# A minibinder against a Pseudomonas carrier domain-containing protein

Target sequence: MRDAIFTIIHGALVEVNATRKEKIDLSSIDSLALYGTTGVFDSMQLVSFLAAVEEGLDDELGIEISLTSEKAVSQTISPFSSVSCLMDFIIAEQQPLLASA

Starting binder: SNSRLKREFSKLDFKILKEKMEKVDEKLKKVKKDDDEKMLEVIFDQAEELKDIFKKENSPVVKFNISIFYDHVEEVLDKKGKDKVKEEFRKRIQ

The two are predicted to dock like this:
């Protein structure tokens, strides 16, 4: 589960990175800051990234999730702060549907 | 069912937000460099249209989408070197 979600997030990063003039280093992304003071994305890139992640989760894993849901945007620690925060949020949303491995 | 509807609304929200961000960019290009009042007028006209589309609801989702639009406005004003306009914008959205 976590590896599959990571692959989808990585693919979305590659997709947005392709449109950038200055490329983000994607060789080690677990703690990559996404949005905010130290984040690599501007506002337009964040929107494009989140849309790509939602589409990838649905297409590849059948996970229908809104990353801009009330639950997502009301988190004390924003899921848009880093790749690891985003993965933790997605996994947490799946807990009622998934048994611990 | 409920998850599918939330996913469909999220797709629509991203499209609307992105289109509004692009539209404010286009309109600001047409404003004279020293016409700060017109810049603010353009910005807030677009912000009000966006709020109307989201029904001016005071929900966390609407607040988030508006905040992303505001972030975009600040990014554009920074690129234009319009620090005074950005400070006035910040005052008005508080």

The site on this Pseudomonas carrier domain-containing protein centred on a helix displaying Met44, Val47, Leu50, Ala51 and Glu54. The target's Tyr35, Asp42 and Ser43 formed one edge, and its stretch from Glu64 to Val73 formed another. The binder met this surface with helices 1 and 3, placing Phe14 and Phe64 near the middle.

All structures and binding outcomes here were computed, and none was measured. Each trial was compared with the reference, the best design up to that point.

## The Ser43 edge and helix 1

In trial 1, Glu22Asp/Ile68Phe was predicted to render the binder far less potent than the reference. The binder's Glu22 had grazed target Met44, and its Ile68 had rested against target Tyr35. The variant could not be placed reliably on the target, so its contacts were unknown. A phenyl ring may have been too bulky at 68, but the pair did not isolate that effect.

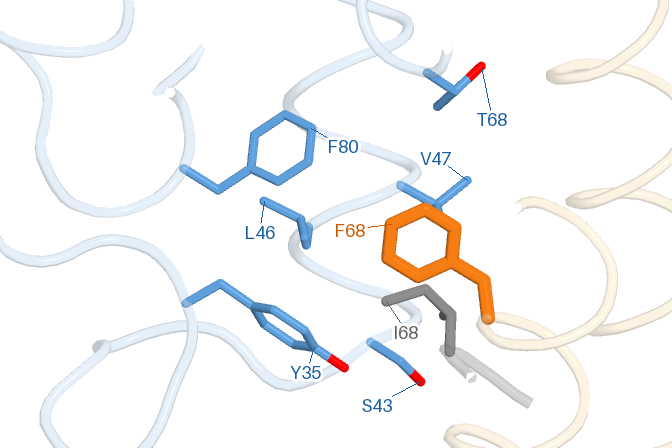
Ile68Phe near target Tyr35, Ser43 and Val47, with the old side chain gray, the new one orange and target residues blue. Each close-up shows one of several predicted models, with close polar atoms joined by dashes; the text goes by what most predictions agree on, which may be fewer bonds.

Introducing Glu75Trp in trial 2 lowered predicted binding. Despite lying near the like charge of target Asp42, the binder's Glu75 had packed against Asp42 and Ser43 and hydrogen-bonded to the side chain and backbone of Ser43. Tryptophan only brushed Asp42. The binder's Ile68 and His72 gained backbone hydrogen bonds to Ser43, but His72 lost its original bond there. Glutamate's bonds apparently outweighed any repulsion.

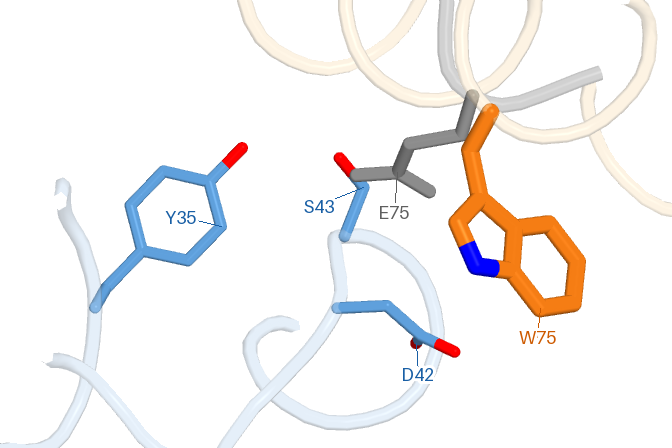
Glu75Trp beside target Tyr35, Asp42 and Ser43.

Introduced in trial 3, Ser10Arg/Pro60Lys left the computed affinity about the same. The binder's Ser10 had hydrogen-bonded to target Glu54 and Thr68, whereas arginine found no lasting partner. Lys60 traded proline's packing on target Glu70 for glancing contact with Val73 and Ser74. New packing by the binder's Leu17 and Met21 on target Val47 may have offset the losses. Neither replacement was kept.

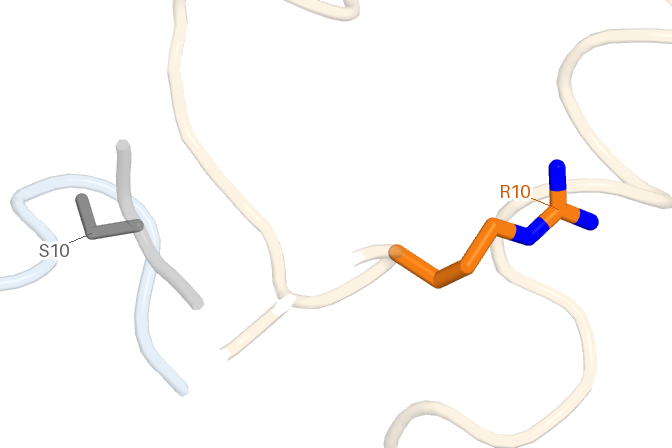
Ser10Arg, with the old binder laid onto the new pose and no target residue near enough to draw.

In trial 4, the Arg7Ala/Ile68Met variant was modelled as binding less tightly than the reference. Alanine gave up Arg7's light contacts around the target's acidic Glu54, Glu55 and Asp58. Methionine kept target Tyr35 and also reached Ser43 and Leu46, while the binder's His72 lost its hydrogen bond to Ser43. Removing a positive charge near acidic residues or disturbing the Ser43 edge could each have been responsible.

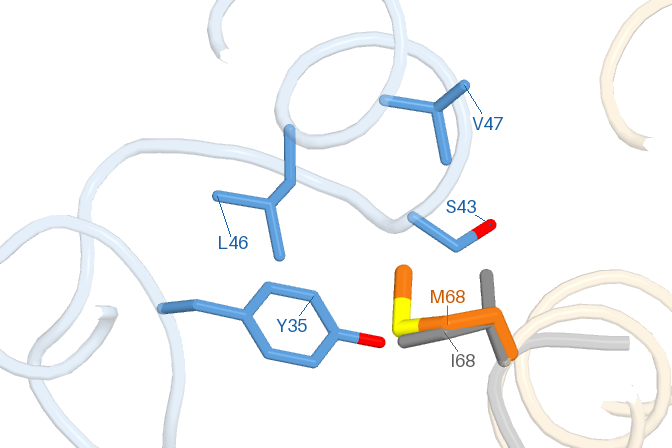
Ile68Met among target Tyr35, Ser43, Leu46 and Val47.

With Glu75Asp engineered into the binder in trial 5, the target was predicted to find it a looser partner. Aspartate stayed close to the negative charge of target Asp42 but made none of glutamate's hydrogen bonds to target Ser43, and the binder's His72 lost its bond too. One methylene shorter, the side chain seemed to keep the electrostatic cost without the reach that repaid it.

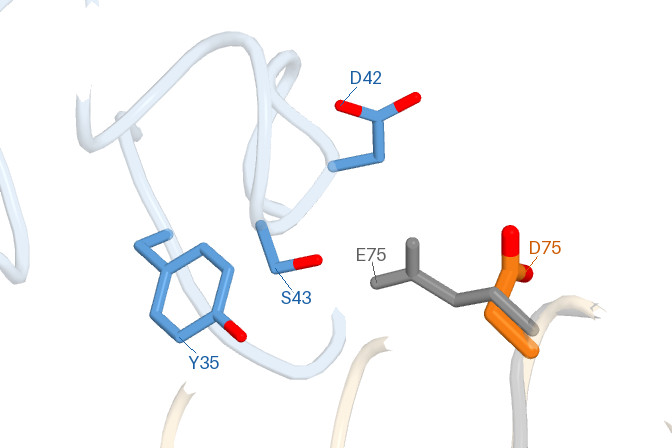
Glu75Asp beside target Tyr35, Asp42 and Ser43.

## The start of helix 3

The predicted effect of Val61Ala in trial 6 was detrimental. The binder's valine had packed against target Ser69 and Glu70, which alanine only skimmed. Hydrogen bonds from the binder's Arg4 backbone to target Glu64 and from its Ser10 to target Thr68 also disappeared. A methyl group probably offered this polar stretch too little to replace the lost packing.

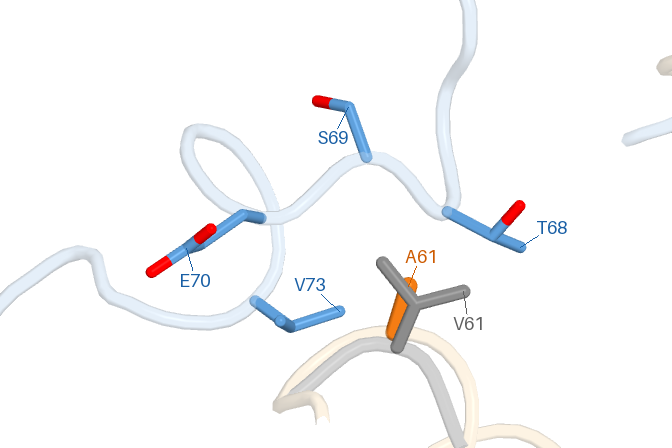
Val61Ala facing target Thr68, Ser69, Glu70 and Val73.

In trial 7, Val61Asn rendered the binder more potent in the prediction, and this variant became the reference. Asparagine exchanged valine's packing for light contact with target Ser66, Thr68, Ser69 and Glu70. The binder's Lys18 gained packing on target Val47, while its Pro60 no longer packed on target Glu70. These contacts did not clearly explain the gain, although an amide plausibly suited the hydroxyl-rich surroundings better than valine or alanine.

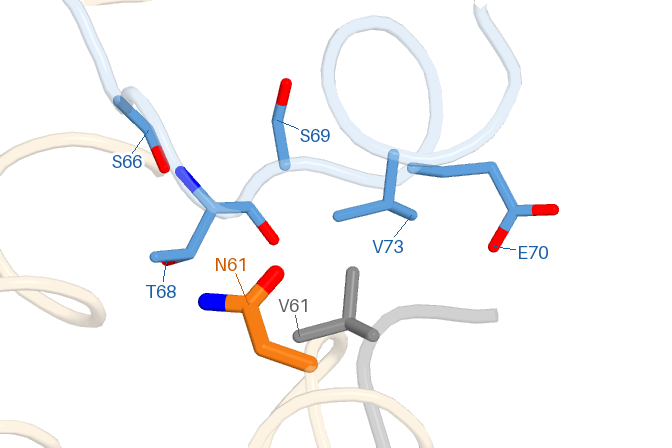
Val61Asn facing target Ser66, Thr68, Ser69 and Glu70.

## Helix 1 along Val47 and Glu54

Introducing Leu17Phe in trial 8 sharply lowered predicted binding. Phenylalanine packed against target Val47, which leucine had barely reached. However, the binder's Ser10 lost hydrogen bonds to target Ser66 and Thr68, and its Lys18 lost one to target Ser48. Although binder Asn61 gained a bond to Thr68, the larger ring may have nudged helix 1 away from its polar partners.

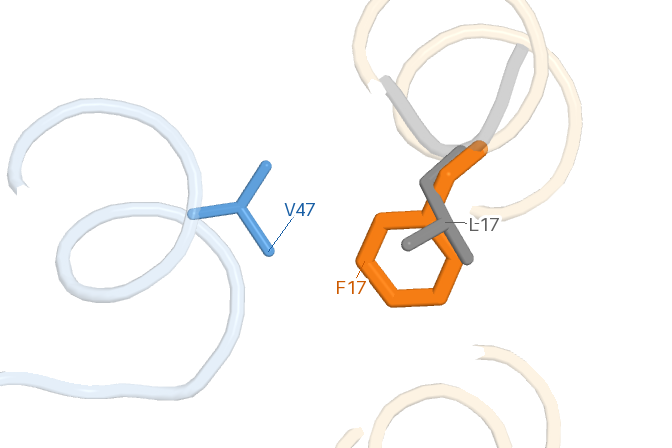
Leu17Phe next to target Val47.

Added in trial 9, Ser10Arg/Glu22Asp improved the computed affinity, and both replacements joined Asn61 in the new reference. The binder's Ser10 had hydrogen-bonded to target Glu54, Ser66 and Thr68. Arginine kept a bond to Thr68 and formed a salt bridge with Glu54, a partner that binder Arg7 relinquished. Asp22, like glutamate, only grazed target Met44. The binder also gained Met21 packing on target Val47, an Asn61 bond to target Ser66, and a backbone-to-backbone bond between Pro60 and target Glu70.

Arginine was the likelier contributor, though the pair did not isolate it. It had made no such bridge in trial 3, which suggested that its value depended on the surrounding sequence.

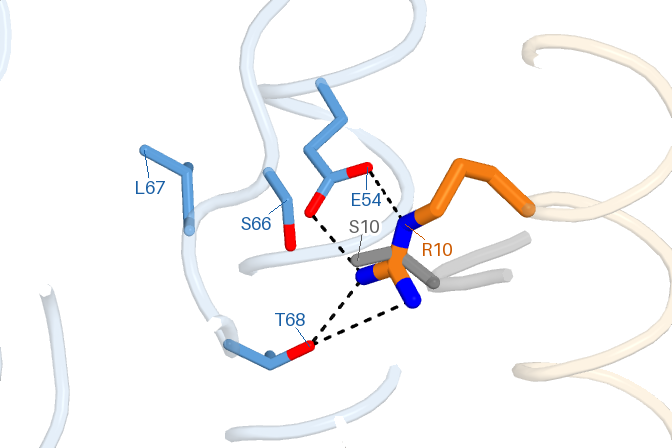
Ser10Arg among target Glu54, Ser66 and Thr68.

## The hydrophobic centre and its polar margins

In trial 10, the Leu17Lys/Glu75Pro variant was predicted to bind far less tightly than the reference, and it yielded no trustworthy complex. The binder's Leu17 had by then been packing on target Val47, an unpromising neighbour for a charge. Proline could not reproduce Glu75's hydrogen bonds to target Ser43 and tends to disrupt helices. Either replacement might have been enough.

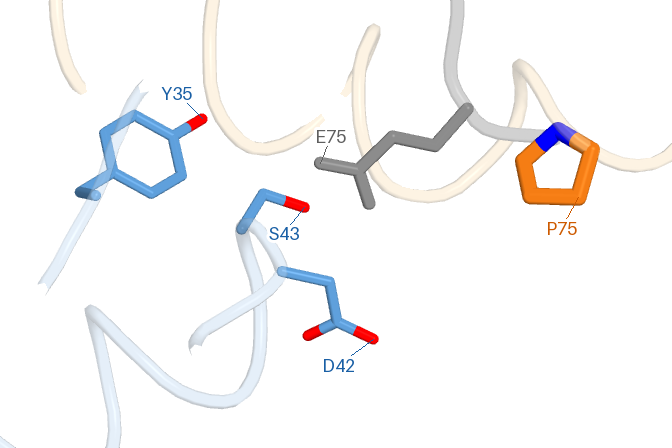
Glu75Pro near target Tyr35, Asp42 and Ser43, with the variant laid onto the earlier design's pose.

With Phe14Leu/Asp71His built in for trial 11, the target was expected to find the binder a much looser partner. The binder's Phe14 had spanned target Val47, Ala51, Glu54 and Thr68, whereas leucine packed only on Leu50 and Ala51. His71 kept aspartate's hydrogen bond to target Tyr35 but not its packing. Binder Arg10 lost its links to Glu54 and Thr68, and new salt bridges to target Glu64 and Asp58 did not compensate. Losing the ring seemed the likelier cause, though it was not tested alone.

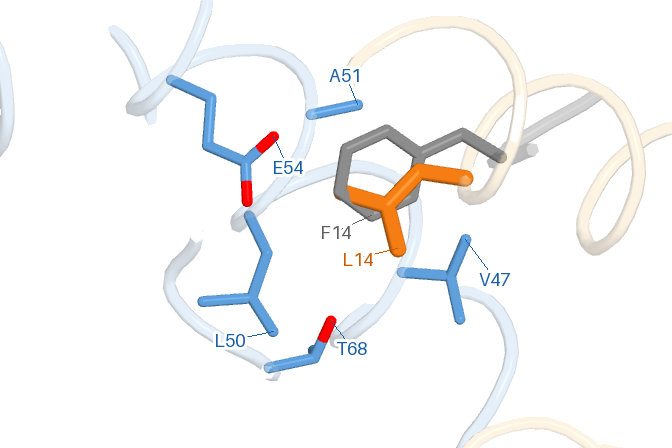
Phe14Leu against target Val47, Leu50, Ala51, Glu54 and Thr68.

The modelled effect of Arg10Phe in trial 12 was strongly detrimental. Phenylalanine held no persistent contact, forfeiting the salt bridge to target Glu54 and the hydrogen bond to target Thr68. The binder's Pro60 and Asn61 also lost bonds to the target backbone at Glu70 and Ser69. Position 10 appeared to need a hydrogen-bond donor, which both serine and arginine could supply.

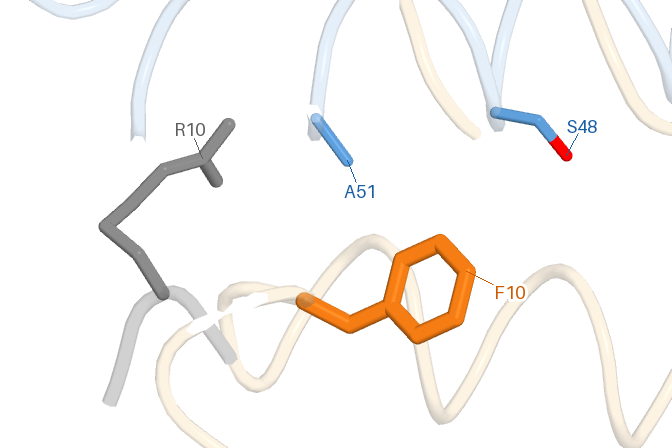
Arg10Phe with target Ser48 and Ala51, the old binder laid onto the new pose.

In trial 13, Lys11Tyr/Glu75Lys was computed to make the binder far less potent. The binder's Lys11 had lightly touched target Glu55, and its Glu75 had held target Ser43. Lysine at 75 might have attracted target Asp42, but it could not accept hydrogen bonds as glutamate had. With no dependable model of the complex, the two effects could not be separated.

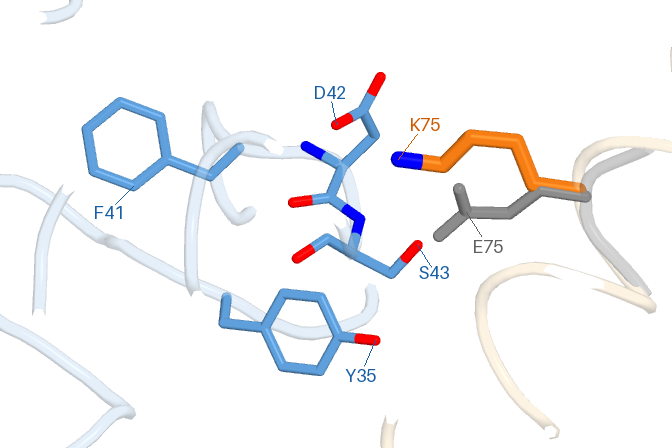
Glu75Lys near target Tyr35, Asp42 and Ser43, with the variant laid onto the earlier design's pose.

Introducing Phe64Leu in trial 14 greatly lowered predicted binding. The binder's phenylalanine had sat among target Leu46, Val47, Leu50, Thr68, Val73 and Phe80, of which leucine retained only Thr68 and Val73. Nearby hydrogen bonds from the binder's Arg10, Pro60 and Asn61 were lost as well. Leucine was presumably too small for this hollow, so hydrophobicity alone did not suffice.

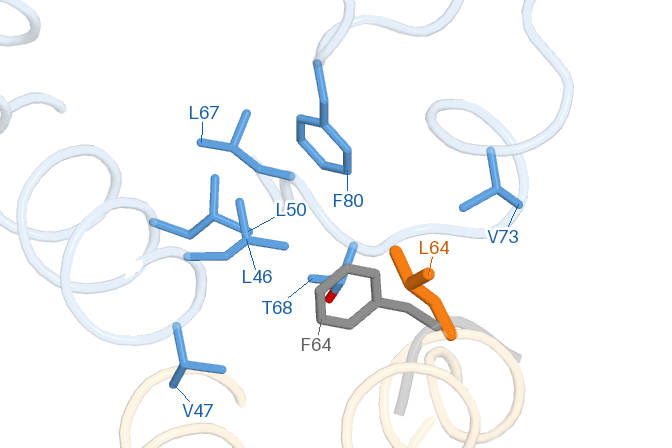
Phe64Leu among target Leu46, Val47, Leu50, Thr68, Val73 and Phe80.

Introduced in trial 15, Ser3Met severely compromised the computed affinity. The binder's serine had hydrogen-bonded to target Glu64, against which methionine merely packed. Farther away, the binder lost Arg10's bond to target Thr68, Met21's packing on target Val47 and Pro60's bond to target Glu70. A hydroxyl suits a carboxylate better than a thioether does, but the local change hardly explained so large a loss.

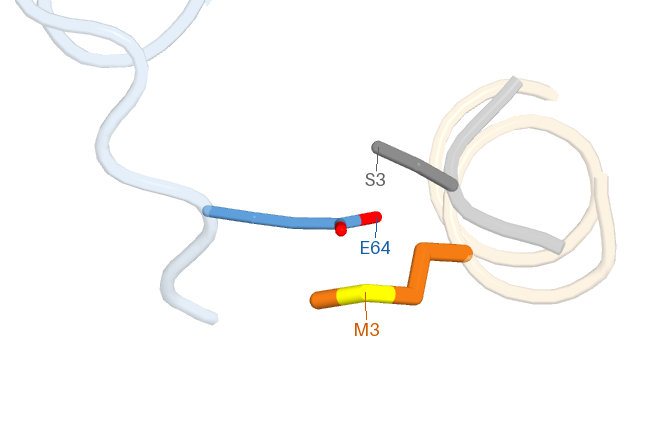
Ser3Met next to target Glu64.

In trial 16, the Glu75Ser variant was predicted to bind much less tightly than the reference. Serine removed the like charge near target Asp42 but kept no regular contact with the target, giving up glutamate's bonds to Ser43. The binder's Leu17 and Lys18 also stopped packing on target Val47. Like aspartate, serine was probably too short to hold this edge.

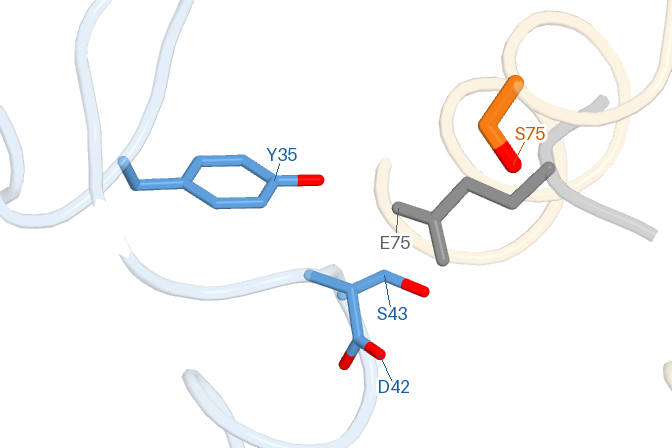
Glu75Ser beside target Tyr35, Asp42 and Ser43.

## The resulting interface

The best design was that of trial 9, carrying Ser10Arg/Glu22Asp/Val61Asn. It was predicted to bind far better than the starting binder, with a confidently modelled interface. Its Asn61 hydrogen-bonded to target Ser66, Thr68 and the backbone of Ser69.

Final binder: SNSRLKREFRKLDFKILKEKMDKVDEKLKKVKKDDDEKMLEVIFDQAEELKDIFKKENSPNVKFNISIFYDHVEEVLDKKGKDKVKEEFRKRIQ

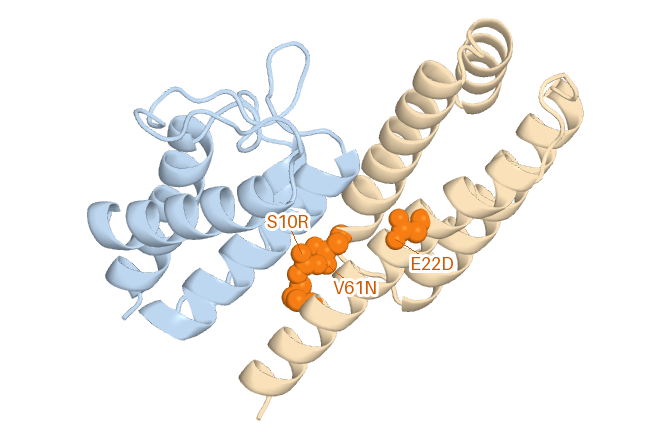
The whole final complex, with the target pale blue, the binder pale orange and side chains that differ from the start as orange spheres.

## What the target wants from a binder

The predictions favored an aromatic centre, with binder Phe64 in the hollow lined by target Leu46, Leu50 and Phe80, and probably Phe14 across target Val47 and Ala51. Beside them, they favored moderately sized hydrophobic residues: leucine at binder position 17 and, on evidence from paired replacements only, isoleucine at 68.

At the margins, they favored polar side chains of the right reach. These were binder Glu75 at target Ser43, Asn61 along target Ser66 to Ser69, Ser3 at target Glu64, and a donor at 10, probably best as arginine, for target Glu54 and Thr68. Asp22 had no demonstrated role of its own.

The predictions argued against shrinking the central rings, placing phenylalanine at binder positions 10 or 17, and using alanine at 61 or methionine at 3. They also argued against replacing binder Glu75 to relieve its apparent repulsion with target Asp42, since every variant that changed it was predicted to bind less well.